The target was a flavin reductase from Actinomycetes, possibly a single domain of it, and the binder was a nanobody. The site lay along a helix near the target's N-terminus and took in the preceding loop, a neighboring strand and part of the C-terminal helix.

Target sequence: MIVASPRPGSFVHALAEAAASTLSEAGHEVRFHDLYVERFNPVLDPAEAATTRTADESAFTVGADPLTTRHRRELYTADTLVVAHPNWWGKPPAIMAGWIDRVIVAGVAYRLDSAEGEPTCLLRLQRLIVLNTGDTAPERESKVFGDPLSAIWERCIGAYLGDATVERLLASPLSGSSPEQRETWLARARRIAAPG

Starting nanobody: QVQLVESGGGLVQPGGSLRLSCAASGRTSGILVMNWVRQPPGKGLEWVSGIYRFSGMTVYADSVEGRFTIIRDNDKKMVYLQMTSLKTEDTAVYYCAKDIIDFEDSSIVLGSEGQGTQVTVSS

Computed backbone of the complex, before any changes:
Amino acid sequence: MIVASPRPGSFVHALAEAAASTLSEAGHEVRFHDLYVERFNPVLDPAEAATTRTADESAFTVGADPLTTRHRRELYTADTLVVAHPNWWGKPPAIMAGWIDRVIVAGVAYRLDSAEGEPTCLLRLQRLIVLNTGDTAPERESKVFGDPLSAIWERCIGAYLGDATVERLLASPLSGSSPEQRETWLARARRIAAPG
Amino acid sequence: QVQLVESGGGLVQPGGSLRLSCAASGRTSGILVMNWVRQPPGKGLEWVSGIYRFSGMTVYADSVEGRFTIIRDNDKKMVYLQMTSLKTEDTAVYYCAKDIIDFEDSSIVLGSEGQGTQVTVSS
């Protein structure tokens, strides 16, 4: 579980809590990470910028501080990844983007034998769950902006996750939402998190 | 249904300490956040603190940060508010409440019938 929202008690955290508690009740061991609280370093070291890398022990530690190494190892063994963050300018917050850059890396998450080859997934991941908040109604987000977070998570990143299923919730517009609408989004987060 | 019962209020001098308790009963599995709110004499409700049931992350109002500590015990279905360095401005009826989530619309609405617990800070 990876959460990126700078405001304690945000609706991003509520969605994450609903998903995490549901997974825990279903018997999963949940690793809960708030990137802002952990002060995750989003800045890529030059040594980490390899397009191709041997899938060995050095991939977990290259250019990394201990926290980044821990995130790489936890991702490598996870069956389910949950990410929760706001829609900022059609993208994740900078700290989440840095998490993607530094954790979903060659030799840990995927292997490329050549720059033009298809990636081989190295993860055991079965599910990616994406929990987003936003201020734009979903119809307007799609029609006016092309829903770039869907493209990032479901297409760009999803292509590197092998046979993992990708499920996404967009809780939007959050501003001015009713308590009933917020309960509906929380119920969807629980339903998505449930193993079935 | 969840039933919440507050206790531990009293009269203290400024600079004193108190520990409030919130006992939860009934179906608690659906609760995301446990909160403390307060109502000063002649004023509306003011959110004080919250704790997430699963993650244990804590949130405090600026007016109490550094002085109050919210604590949970999920096994005993208890939430506590450890109050220290109490001021006369902390005089209020204190309520525990579930699922107050911070949004841009910061209106606070309690469930219908808490008795609350009175805290009075006076010389």

All structures and outcomes here came from computer prediction, and none was measured. Residues are numbered sequentially along each chain, without an antibody numbering scheme. Mutations were always in the binder, and the partners they touched belong to the target.

## Trial 1: Met57Gln

The binder's Met57 rested against the target's His13. With glutamine there, the design came out ahead in the prediction and became the best design so far. Gln57 formed a hydrogen bond to Asp34 on the strand, which probably made an amide more useful here than a greasy side chain.

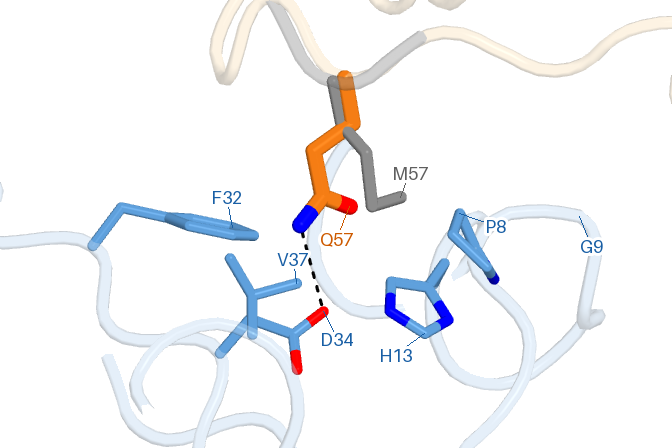
Met57Gln, with the old side chain in gray, the new one in orange, and target residues including His13 and Asp34 in blue. Only one of the repeated predictions is pictured each time, with dashes for its possible hydrogen bonds; the text follows the consensus of the predictions, so the two can differ.

## Trial 2: Tyr52Asp and Phe103Ser

Tyr52 hydrogen-bonded to the backbone of Pro8 and lay against His13 and Glu17, while Phe103 covered Ser10 and Phe11. Replacing both made a far poorer predicted binder, which was dropped. No reliable pose emerged, but two rings had gone, and aspartate may have been repelled by Glu17.

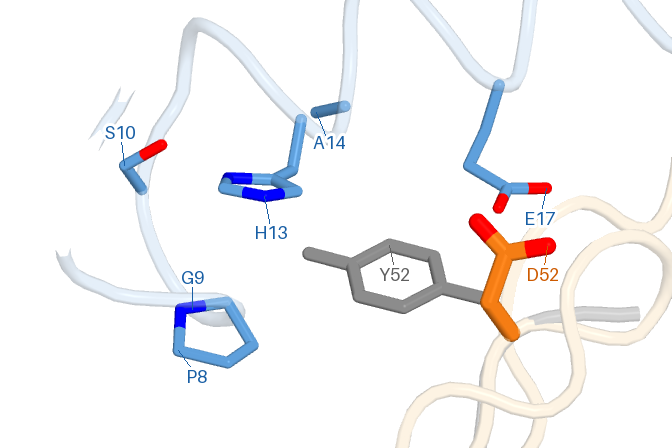
Tyr52Asp, laid onto the earlier design's pose, near target Pro8, His13 and Glu17.

## Trial 3: Tyr52Lys and Val59Asp

The same tyrosine became lysine, and Val59, which touched Pro8 and Gly9, became aspartate. The pair fell far behind in the prediction and was discarded. The binder could not be placed with confidence. Charged groups may be poor substitutes where side chains pack against the target, though neither mutation was tested alone.

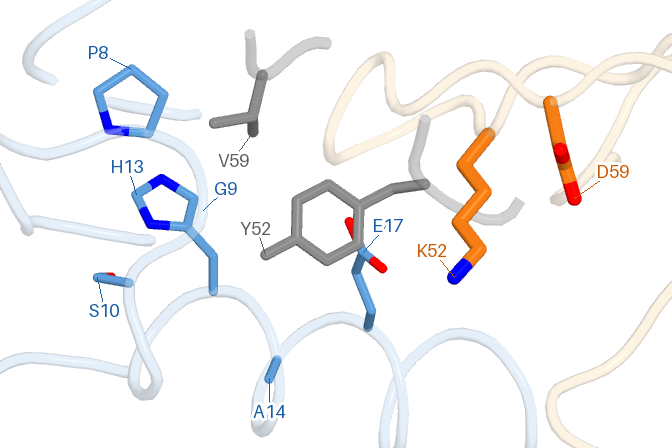
Tyr52Lys and Val59Asp beside target Pro8, Gly9, His13 and Glu17.

## Trial 4: Ser55Asn

Ser55 held Glu17 through backbone and side-chain hydrogen bonds and sat against the target's Phe32. Asparagine was far inferior by the score, so serine stayed. There was no trustworthy pose to inspect, but the larger amide may not have fitted where the hydroxyl did.

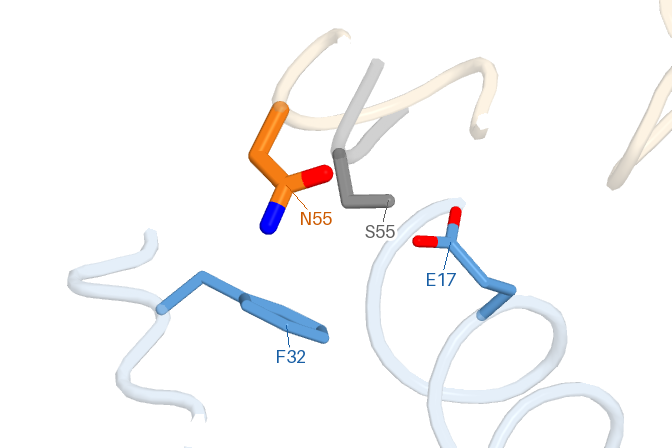
Ser55Asn with target Glu17 and Phe32.

## Trial 5: Gly30Asn and Leu32His

The binder's Gly30 grazed Arg190, and its Leu32 nestled among Ala14, Glu17, Ala18 and Leu186. The double mutant was expected to be a much weaker binder and was set aside. Its placement was uncertain. A polar ring might suit this largely nonpolar patch badly, although losing the flexible glycine could also have mattered.

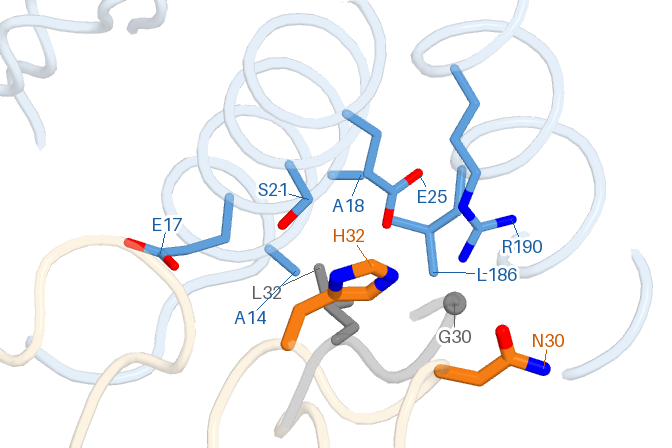
Leu32His and Gly30Asn near target Ala18, Leu186 and Arg190.

## Trial 6: Phe103Ser

This time Phe103, the ring over Ser10 and Phe11, was changed alone. The design came out behind in the prediction and was not kept. Ser103 only brushed Arg7, and the pose shifted, suggesting that the ring helped seat the binder. The loss was smaller than in trial 2, so Tyr52Asp had probably added harm there.

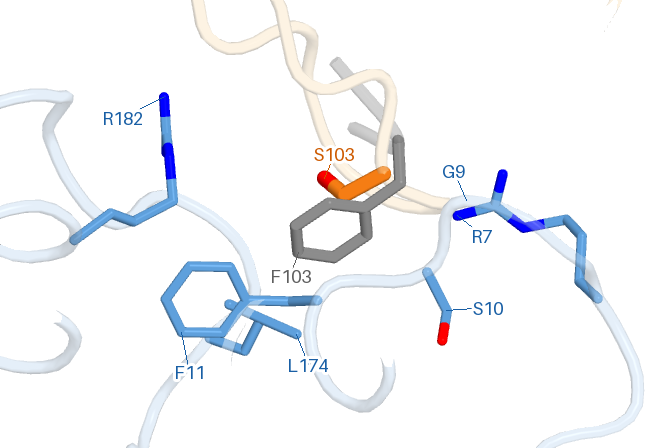
Phe103Ser with target Arg7, Ser10 and Phe11.

## Trial 7: Ser55Val

Valine replaced Ser55, the hydrogen-bonding partner of Glu17. The result was a poorer predicted binder, and serine remained. Val55 kept the backbone bond and the contact with the target's Phe32 but lost the side-chain bond. Together with asparagine, this suggested a need for both small size and a hydroxyl.

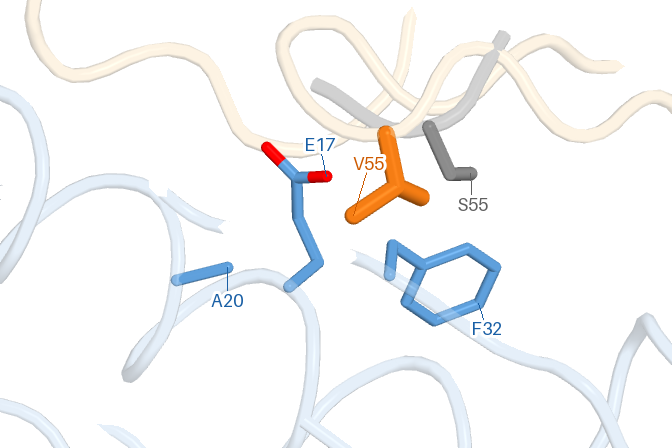
Ser55Val beside target Glu17, Ala20 and Phe32.

## Trial 8: Leu32Met

The binder's Leu32, which bridged the two target helices around Ala18 and Leu186, became methionine. This variant was inferior by the score and was dropped. Met32 kept most of the contacts but missed Ala14, and the binder's Tyr52 and Val59 lost packing on His13 and the loop, respectively. Gains elsewhere, including a salt bridge from binder Arg27 to target Glu25, apparently did not compensate.

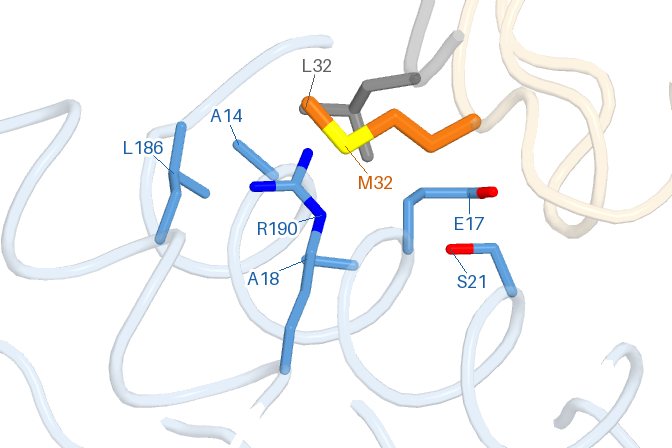
Leu32Met among target Ala14, Glu17, Ala18 and Leu186.

## Trial 9: Phe54Thr and Ile101Arg

Phe54 bonded to Glu17 through its backbone and spread its ring across the target's Ala20, Ser21, Ser24, Val30 and Phe32, while Ile101 touched Ala14. The prediction put the double mutant far behind, and it was abandoned. No dependable pose was found. Losing the broad aromatic contact is a plausible cause, but the new arginine may share the blame.

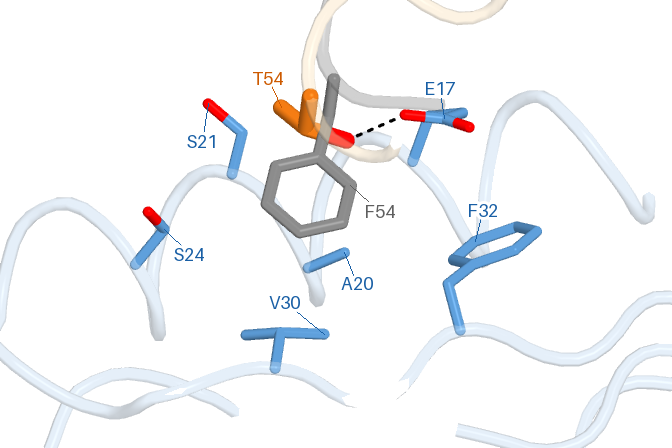
Phe54Thr with target Ala20, Ser21, Ser24, Val30 and Phe32.

## Trial 10: Ser106Arg

Ser106 had no consistent contact with the target. With arginine, the design was expected to be a weaker binder and was not retained. Arg106 found no lasting partner either. Contacts shifted elsewhere, with the binder's Leu32 leaving Ala14 and Leu186, but nothing at the mutated position explained the result.

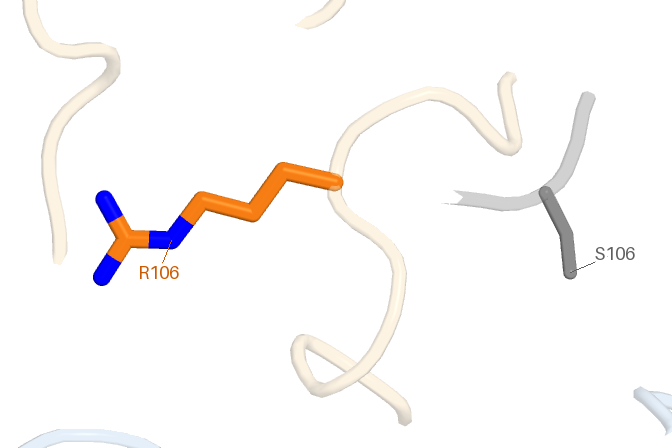
Ser106Arg, with the old binder laid onto the new pose and no target residue close enough to draw.

## Trial 11: Tyr52Trp

Tyr52, bonded to the Pro8 backbone and resting on His13 and Glu17, was exchanged for tryptophan. The variant was superior by the score and became the best design so far. Trp52 preserved those interactions and also reached Gly9 and Ala14, although the binder's Ile101 lost touch with Ala14. The larger ring probably filled the space between loop and helix more completely.

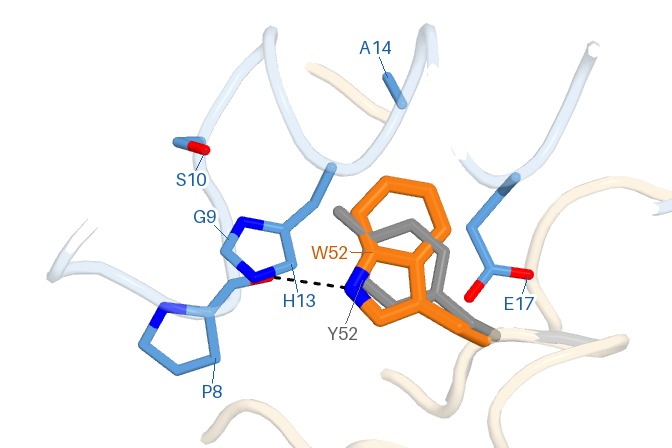
Tyr52Trp with target Pro8, Gly9, His13, Ala14 and Glu17.

## Trial 12: Arg53Trp and Val109Glu

Arg53 made only glancing contact with Glu17 and Glu25, and Val109 had no regular target partner. Changing both gave a better predicted binder, and both mutations were carried forward. Trp53 merely skimmed Glu17, and Glu109 made no stable contact. The contacts did not explain the gain, and neither mutation can be credited alone.

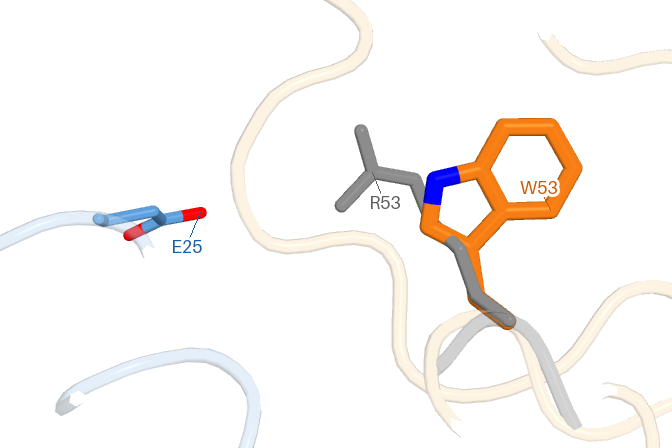
Arg53Trp near target Glu25.

## Trial 13: Trp52Tyr

Trp52, spanning the target's loop and helix, was returned to tyrosine in the updated design. The reversal came out behind in the prediction, so tryptophan stayed. Tyr52 still bonded to Pro8 but no longer reached Gly9 or Ala14, supporting the idea that the extra ring surface mattered.

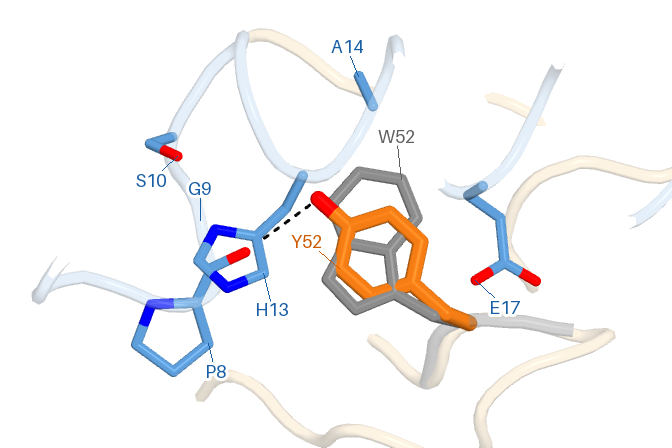
Trp52Tyr beside target Pro8, Gly9, His13 and Ala14.

## Trial 14: Leu32Pro

The binder's Leu32, now lying against Glu17, Ala18 and Leu186, became proline. Far inferior by the score, this variant was discarded. Pro32 made only faint contact with the patch. Its short ring probably could not match leucine's reach and may also have constrained the binder's backbone.

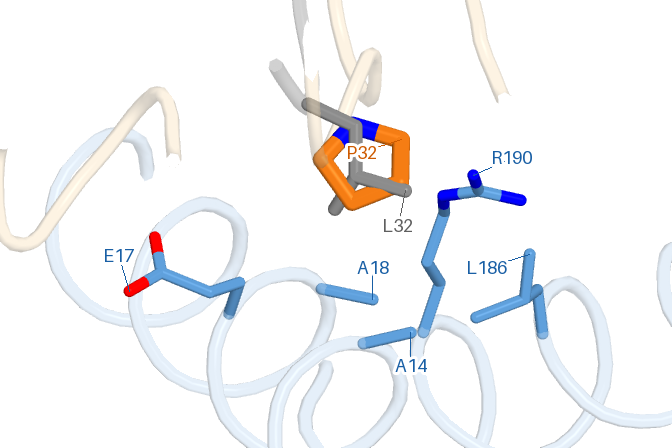
Leu32Pro with target Glu17, Ala18, Leu186 and Arg190.

## Trial 15: Phe103Gln

Phe103, which by this stage leaned on Gly9, was changed to glutamine. The design was expected to be a weaker binder and was dropped. Gln103 hardly reached Gly9. As with serine, a polar side chain seemed unable to replace a flat ring against the target's loop.

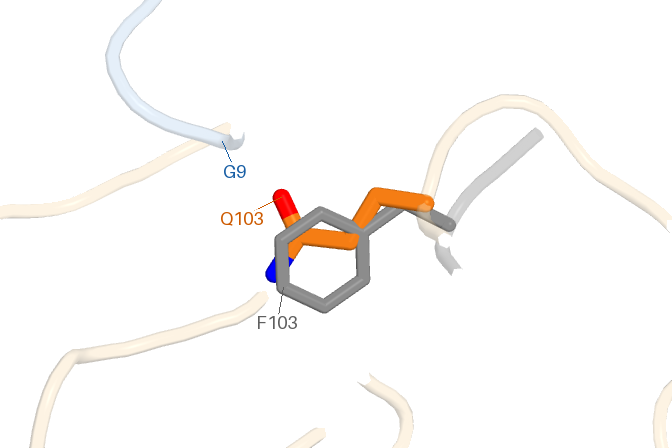
Phe103Gln next to target Gly9.

## Trial 16: Leu32Val

Valine shortened the binder's Leu32, the side chain touching Glu17, Ala18 and Leu186. It made a poorer predicted binder, and leucine was kept. Val32 packed only against Ala14, while the binder's Asp102 switched its salt bridge from Arg182 to Arg7. Being nonpolar was apparently not enough here without leucine's length and shape.

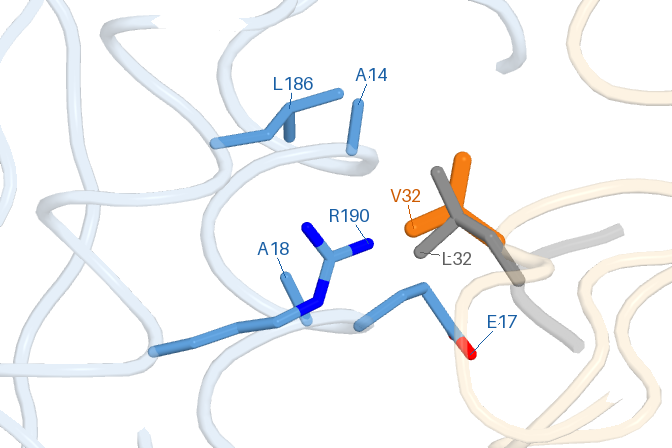
Leu32Val among target Ala14, Glu17, Ala18 and Leu186.

## Trial 17: Trp52Tyr and Gln57Met

Trp52, packed between loop and helix, and Gln57, bonded to Asp34, both reverted to their starting residues. The pair landed far behind in the prediction and was not adopted. Tyr52 lacked the Pro8 bond and the contacts with Gly9 and Ala14. Met57 touched the target's Pro8, His13, Phe32 and Asp34 but made no hydrogen bond. The loss exceeded that of Trp52Tyr alone, suggesting that glutamine's bond was worth more than methionine's wider packing.

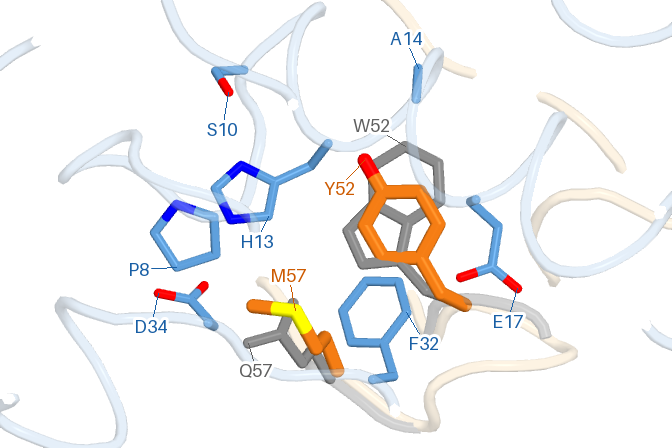
Trp52Tyr and Gln57Met with target Pro8, His13, Glu17 and Asp34.

## The final design

The best design overall came from trial 12 and carried Tyr52Trp, Arg53Trp, Met57Gln and Val109Glu. It was a far better predicted binder than the starting nanobody, with a confidently modelled interface.

Final sequence: QVQLVESGGGLVQPGGSLRLSCAASGRTSGILVMNWVRQPPGKGLEWVSGIWWFSGQTVYADSVEGRFTIIRDNDKKMVYLQMTSLKTEDTAVYYCAKDIIDFEDSSIELGSEGQGTQVTVSS

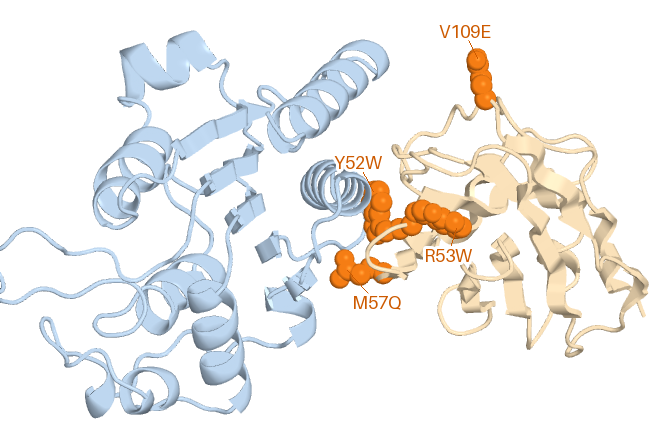
The final complex, with the target in pale blue, the binder in pale orange, and side chains that differ from the start as orange spheres.

## What this target wants from a binder

Along the target's helices, the predictions favor well-fitted packing. At binder position 52, that means tryptophan, which covers loop and helix while bonding to the Pro8 backbone. At position 32, it means leucine against Ala18 and Leu186. The binder's Phe103 is favored against the loop, and its Phe54 and Val59 look worth keeping, though they were changed only in pairs.

The favored polar contacts are specific: a small hydroxyl at binder position 55 for the target's Glu17, and glutamine's amide at position 57 for Asp34. The binder's Trp53 and Glu109 are supported only together, with no clear structural reason.

The predictions argue against trading the interface rings for polar or charged side chains, enlarging the binder's Ser55, or reshaping its Leu32, even with another nonpolar residue. They also disfavor arginine at position 106, despite its lack of steady contact with the target.